# Editing a minibinder against a Streptomyces I36 protein

The starting design is a 69-residue helical minibinder that rests against the strands and C-terminal tail of its target, a peptidase inhibitor family I36 protein from Streptomyces.

Target: MAIVATAAAALATAGLASAPAASAYDYNGCGWPRVCFYLTDSDWNNSKPTAAYQDVTNYYQDLGSKSRGANKVRNTRNDDRVYLRYVDQYSVTYYACLKPNQTSNFSSTSTVTGIKIDTQSTCPPPL

Starting design: SFMKELAKLPPSEKKEAALKKFRELVKAYPGDYPEIFSIFKRSLAAVLPPGEARSLAEALEREKERLSQ

In silico complex, binder last:
């Protein structure tokens, strides 16, 4: 009966207690697990996100008035990439992939319009 | 970057190089066909003359449709 006493080496993750990752997630007023939008550079500089999203979806969520056309988008997730849909000044649709713990910037000629958070952690490499 | 190297290739070699890279990306990121195509198309337009960029984008779009069927 009791040969269950294989004390698996406690992969004691005691080393994991050395530094909490929580402080690395708070960036310009945005913390895990949020993807935060900043309508203006002032919002970014003052650490005042104007909208946040955290739902993982298999479709693009349309952005609302506090996120559409944001100048900055910050992904505070550690393992999940974010696709952002945007349009240029000619209404041509594009997509950008925002890596975990990265920030995207949008110029005045680009309007971000949609977000899709998914569970893959890697983006296609830059071309 | 890939686009810098693509732009340096002779015109006769650009289409196959672009197709090869696109297939590699789609294999590495299954299900991302629309996003990969969009990124590629934008990148081509940034480094190539409009006619050449359009010709390559058309080839990539045909390949995207084959892969999504």
């Amino acid at each position: 009966m009791a040969i269950v006493a294989t004390a698996a080496a406690a992969l004691a993750t005691a080393g994991l207690a050395s530094a909490p990752a929580a402080s690395a997630y708070d960036y310009n007023g945005c913390g895990w697990p949020r993807v935060c939008f900043y309508l203006t550079d002032s919002d970014w500089n003052n650490s005042k996100p104007t909208a946040a999203y955290q739902d993982v979806t298999n479709y693009y969520q349309d952005l609302g008035s506090k996120s559409r056309g944001a100048n900055k988008v910050r992904n505070t997730r550690n393992d999940d990439r974010v696709y952002l849909r945007y349009v240029d000044q000619y209404s041509v649709t594009y997509y950008a992939c925002l890596k975990p713990n990265q920030t995207s910037n949008f110029s005045s000629t680009s309007t971000v319009t949609g977000i899709k958070i998914d569970t893959q952690s890697t983006c296609p490499p830059p071309l | 970057s890939f686009m810098k190297e693509l732009a340096k290739l002779p015109p006769s070699e650009k289409k196959e190089a672009a197709l090869k890279k696109f297939r590699e990306l789609v294999k590495a990121y299954p299900g991302d066909y629309p996003e990969i195509f969009s990124i590629f198309k934008r990148s081509l337009a940034a480094v190539l003359p409009p006619g050449e960029a359009r010709s390559l984008a058309e080839a990539l779009e045909r390949e995207k449709e084959r892969l999504s069927q």

The binder's third helix lays E35, S38 and R42 across a patch of target tyrosines. In the preceding loop, D32 pairs with target R81, and Y29 lies along target residues T122 to P125. Side chains from all three helices surround the target's last residue, L127.

All structures and binding outcomes here are computed, not measured. Each variant is built on the best design so far, called the template.

## I39F

Would the I39F variant lose grip on the target?

Prediction: No, its grip would tighten greatly. In helix 3, I39 touches only target L127, whereas F39 reaches target Y83, Y95 and P124. The larger ring probably fills a hydrophobic space between strands and tail. I39F enters the template.

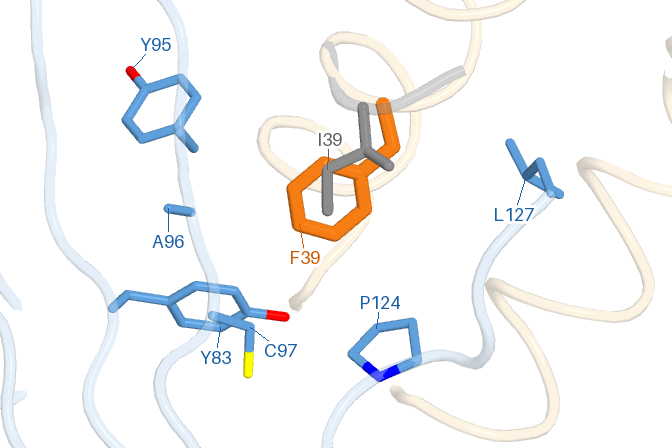
I39F, with the old side chain gray, the new one orange, and target residues including Y83, Y95 and P124 blue. In every panel, a dashed line is a polar contact in that particular model; the text counts only contacts that most of the models share.

## F2Y and D32H

True or false: relative to the template, F2Y with D32H would favor binding.

Prediction: False; the pair would strongly disfavor it. No reliable bound arrangement emerges. Binder F2 only grazes target L127, so losing the salt bridge from D32 to target R81 seems the likelier cause.

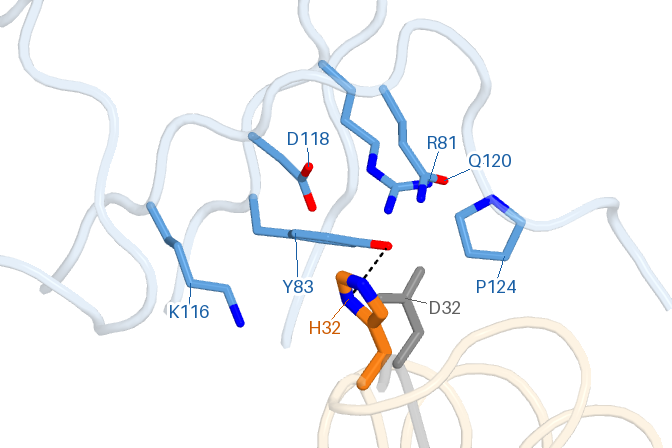
D32H beside target R81 and Y83.

## L25Q and P30S

Could you check whether L25Q with P30S gives the target a stronger partner?

Prediction: No, a much weaker one, whose placement is uncertain. In the template, L25 in helix 2 meets target P125, while loop residue P30 makes no lasting contact. Added polarity or a looser loop could be responsible.

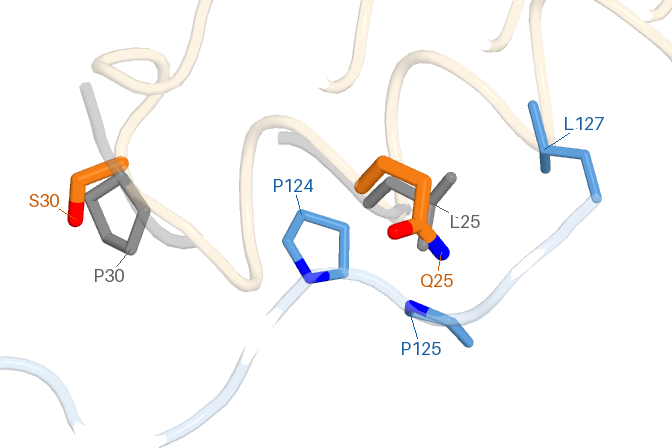
L25Q and P30S overlaid on the template's pose, with target P124, P125 and L127.

## I36F and R42M

With I36F and R42M, would the binder hold on more firmly?

Prediction: No, far less firmly. In helix 3, position 36 loses target P124, and M42 keeps target Y94 but drops the hydrogen bond to Y86. Binder Y29 also loses its bond to the target's C123 backbone, suggesting a disturbed fit along the tail.

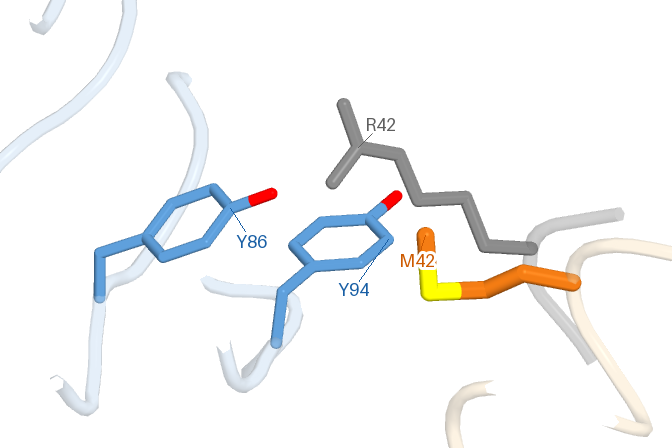
R42M beside target Y86 and Y94.

## F39R and R42Q

Would F39R with R42Q loosen the binder's grip?

Prediction: Yes, severely, leaving no dependable pose. The edits replace both the ring against target Y83, Y95 and P124 and the arginine bonded to target Y86. Putting a charge in the ring's hydrophobic site is plausibly costly.

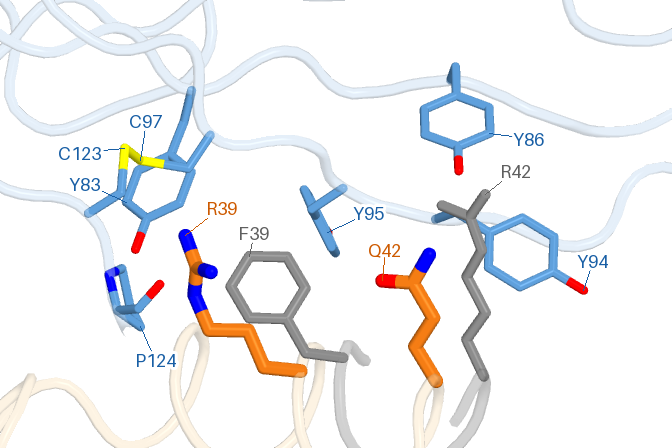
F39R and R42Q overlaid on the template's pose, with target Y83, Y86, Y94 and Y95.

## Y29N and D32M

True or false: Y29N with D32M would favor binding.

Prediction: False; binding would suffer greatly. Binder Y29 lies along target C123 to P125, but N29 only brushes target R81 and Q120. M32 still touches target Y83 but lacks aspartate's hydrogen bond and salt bridge. The loop appears to lose both anchors.

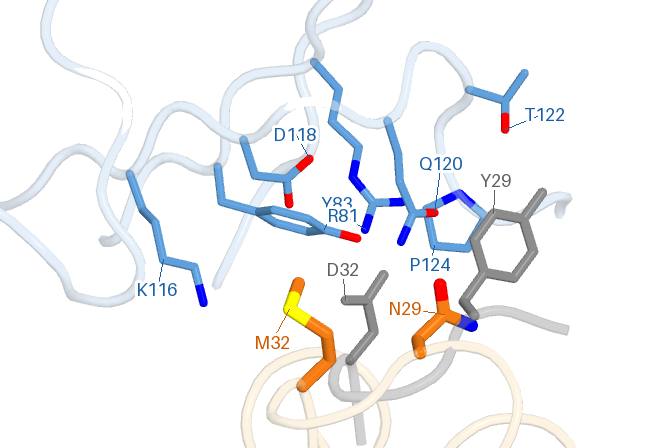
Y29N and D32M near target R81, Y83, Q120 and P124.

## I36T and R42K

Does I36T with R42K give the target a stronger partner?

Prediction: No, a far weaker one. Binder K42 preserves arginine's contacts with target Y86 and Y94, which points suspicion at the smaller, polar T36 and its loss of target P124. Binder D32 also comes near the like-charged target D118.

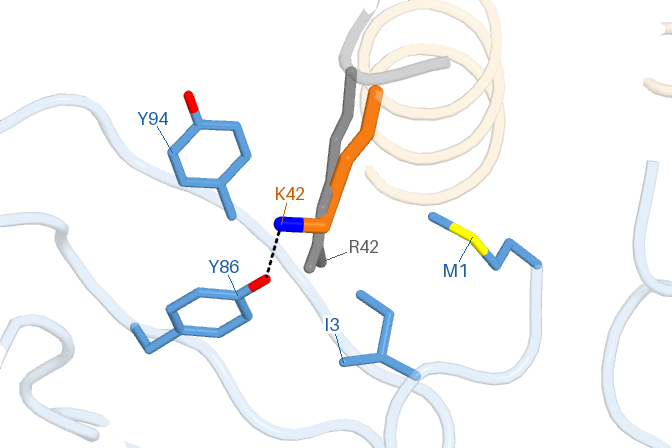
R42K beside target Y86 and Y94.

## I36V and R42A

Would the binder hold more firmly with I36V and R42A?

Prediction: No, much less firmly. Both side chains shrink: V36 leaves target P124, and A42 leaves target Y86 and Y94. New packing elsewhere apparently fails to compensate.

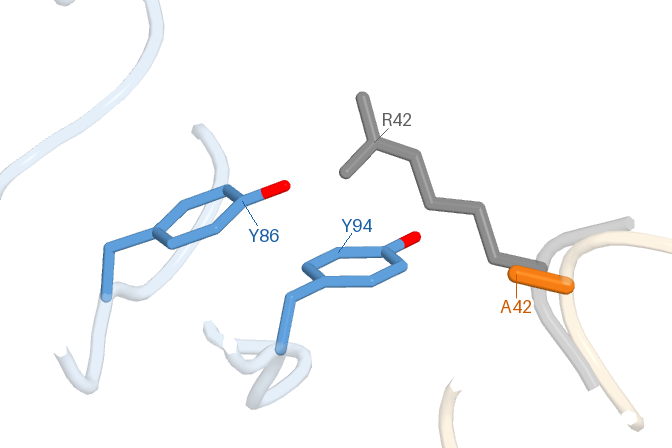
R42A beside target Y86 and Y94.

## I36E and F39Y

Would a variant carrying I36E and F39Y lose grip?

Prediction: Yes, a great deal, and it cannot be placed reliably. Binder I36 and F39 both rest against target P124, whose nonpolar ring probably offers little to a carboxylate or hydroxyl.

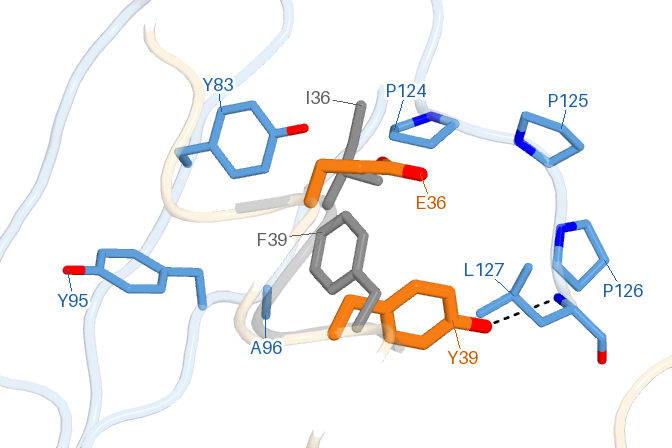
I36E and F39Y near target Y83, Y95 and P124.

## D32N and F40Y

True or false: D32N with F40Y would improve binding.

Prediction: False; binding would fall sharply, with no trustworthy pose. Asparagine lacks the charge that pairs binder D32 with target R81, and tyrosine adds polarity where F40, in helix 3, meets target L127. Either could matter.

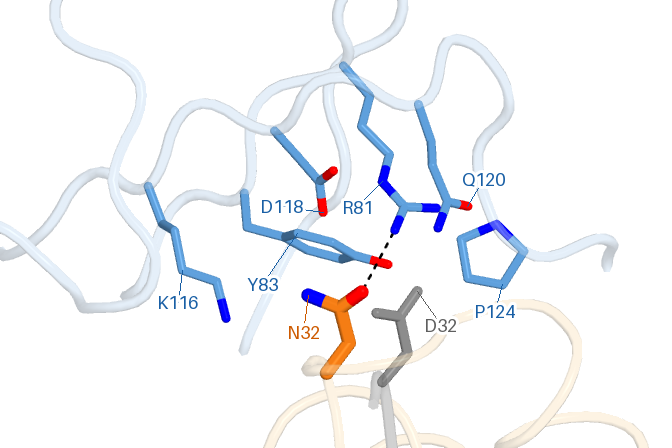
D32N beside target R81 and Y83.

## S1I and S38L

Could you check whether S1I with S38L makes a stronger partner?

Prediction: No, a much weaker one. The binder's first residue gains a backbone hydrogen bond with target L127. However, L38 loses serine's bond to the target's Y95 backbone, and binder F39 leaves target P124, perhaps because leucine's bulk shifts the helix.

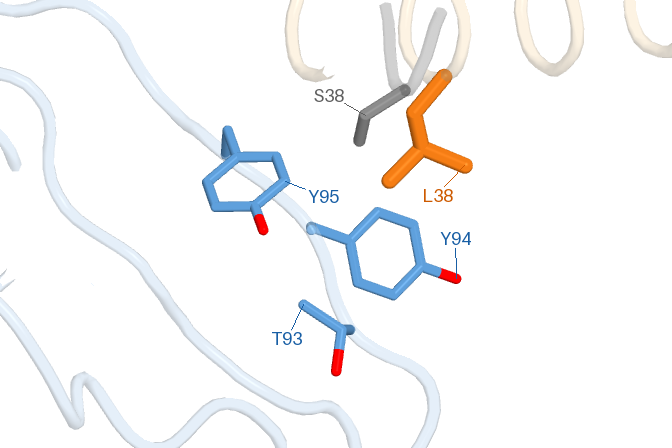
S38L beside target T93, Y94 and Y95.

## I36Q and S38E

Given I36Q and S38E, would the binder hold more firmly?

Prediction: No, far less firmly, and its position is unresolved. Glutamine brings polarity to the contact with target P124, while glutamate puts bulk and charge where serine meets target Y95. Both may fit poorly.

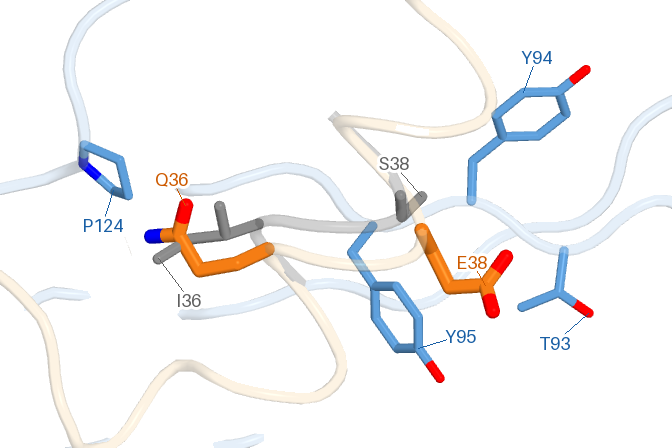
I36Q and S38E near target Y94, Y95 and P124.

## S38W

Would S38W alone loosen the grip?

Prediction: Yes, greatly. Tryptophan still touches target Y95 but loses the bond to its backbone, and binder I36 parts from target P124. A small residue here probably lets helix 3 sit close.

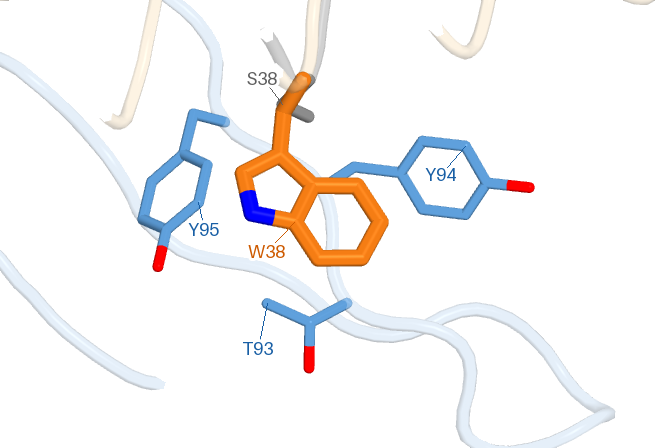
S38W beside target T93, Y94 and Y95.

## Y29I and D32W

True or false: Y29I with D32W would favor binding.

Prediction: False; they would heavily disfavor it, and no convincing complex forms. Isoleucine cannot reproduce tyrosine's hydrogen bond to target C123, nor tryptophan the salt bridge to target R81, which likely frees the loop.

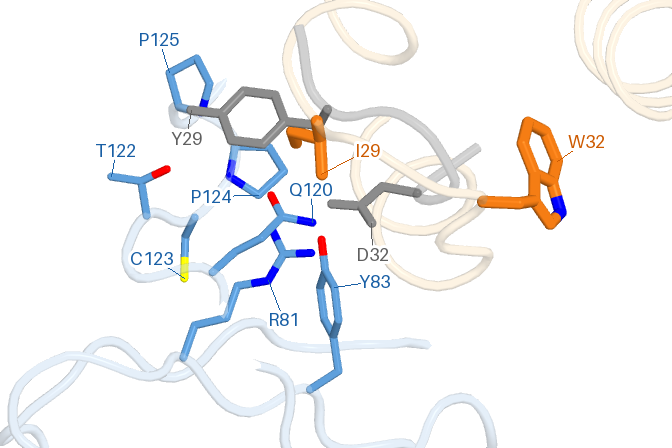
Y29I and D32W overlaid on the template's pose, with target R81, Y83, C123 and P124.

## L25M and F40M

Does L25M with F40M give the target a stronger partner?

Prediction: Yes, a stronger one. Binder M25 keeps target P125 and adds L127, which binder M40 still touches and binder K21 now joins. Flexible, nonpolar methionines may mold around the tail's end, though neither is tested alone. Both enter the template.

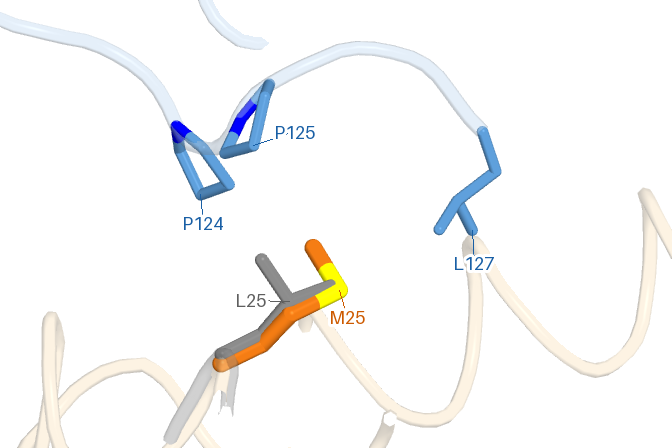
L25M beside target P124, P125 and L127.

## P34I and R42Q

With P34I and R42Q, would the binder hold more firmly?

Prediction: Yes, more firmly. In helix 3, P34 has no stable contact, but I34 leans on target Y95. Q42 keeps target Y94 while giving up the hydrogen bond to Y86. The new packing may outweigh that loss, and both edits are carried forward.

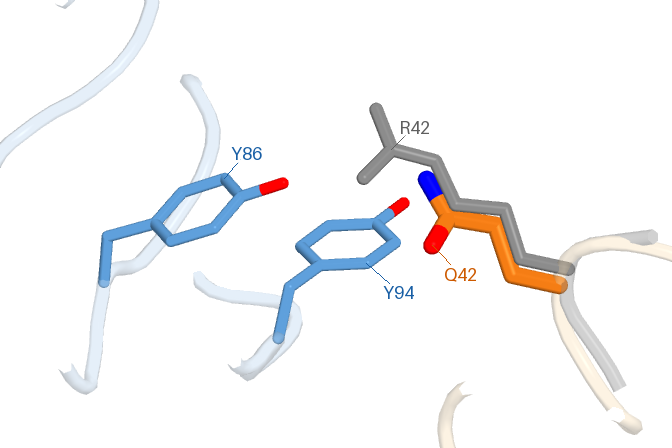
R42Q beside target Y86 and Y94.

## K21L and D32E

Would the variant with K21L and D32E lose grip?

Prediction: Yes, a great deal. In helix 2, L21 loses lysine's contact with target L127. Binder E32 keeps aspartate's contacts, but binder Y29 loses its hydrogen bonds to target T122 and C123. The longer acid may displace the loop, though the edits' effects cannot be separated.

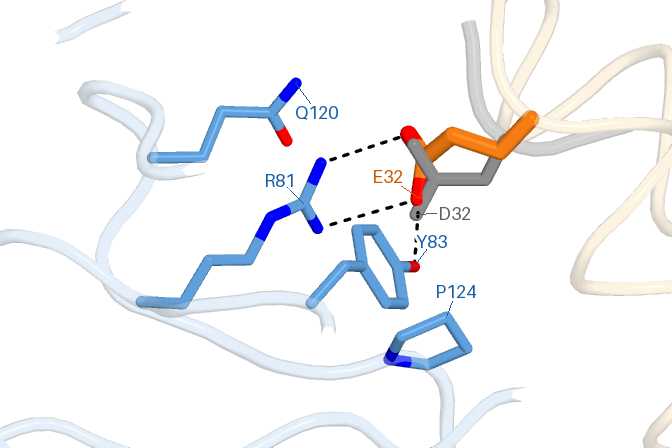
D32E beside target R81 and Y83.

## What does this target want from a binder?

The best design carries L25M, P34I, I39F, F40M and R42Q, and is predicted to bind far better than the start.

Final design: SFMKELAKLPPSEKKEAALKKFREMVKAYPGDYIEIFSFMKQSLAAVLPPGEARSLAEALEREKERLSQ

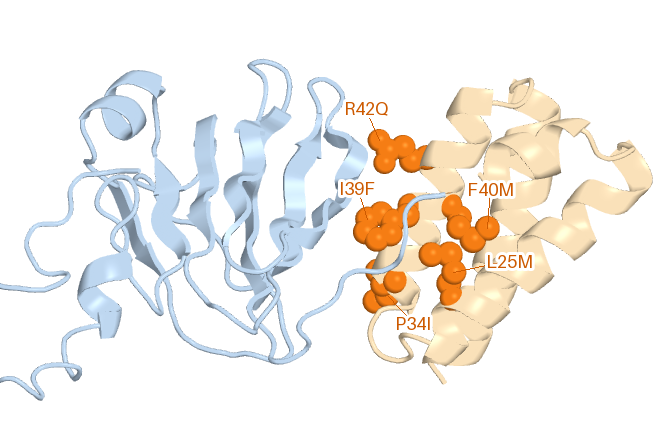
The final complex, with the target pale blue, the binder pale orange and the side chains that differ from the start as orange spheres.

The predictions favor phenylalanine at binder position 39, bridging target Y83, Y95 and P124; this is the only gain traced to a single edit. They also favor nonpolar packing nearby: isoleucines at 34 and 36 against target Y95 and P124, and methionines at 25 and 40 around target L127.

The favored loop keeps binder Y29 along the target's tail and D32 against target R81. Every variant replacing Y29, D32 or I36 fares far worse in the predictions, although each carries a second edit. Binder E35 pairs with target K116 but is never varied, and position 42 can do without its charge, at least alongside P34I.

The predictions argue against bulk at binder position 38, where serine suits the close approach to target Y95. Less directly, they discourage polar or charged side chains at 25, 36 and 39, which face the target's prolines.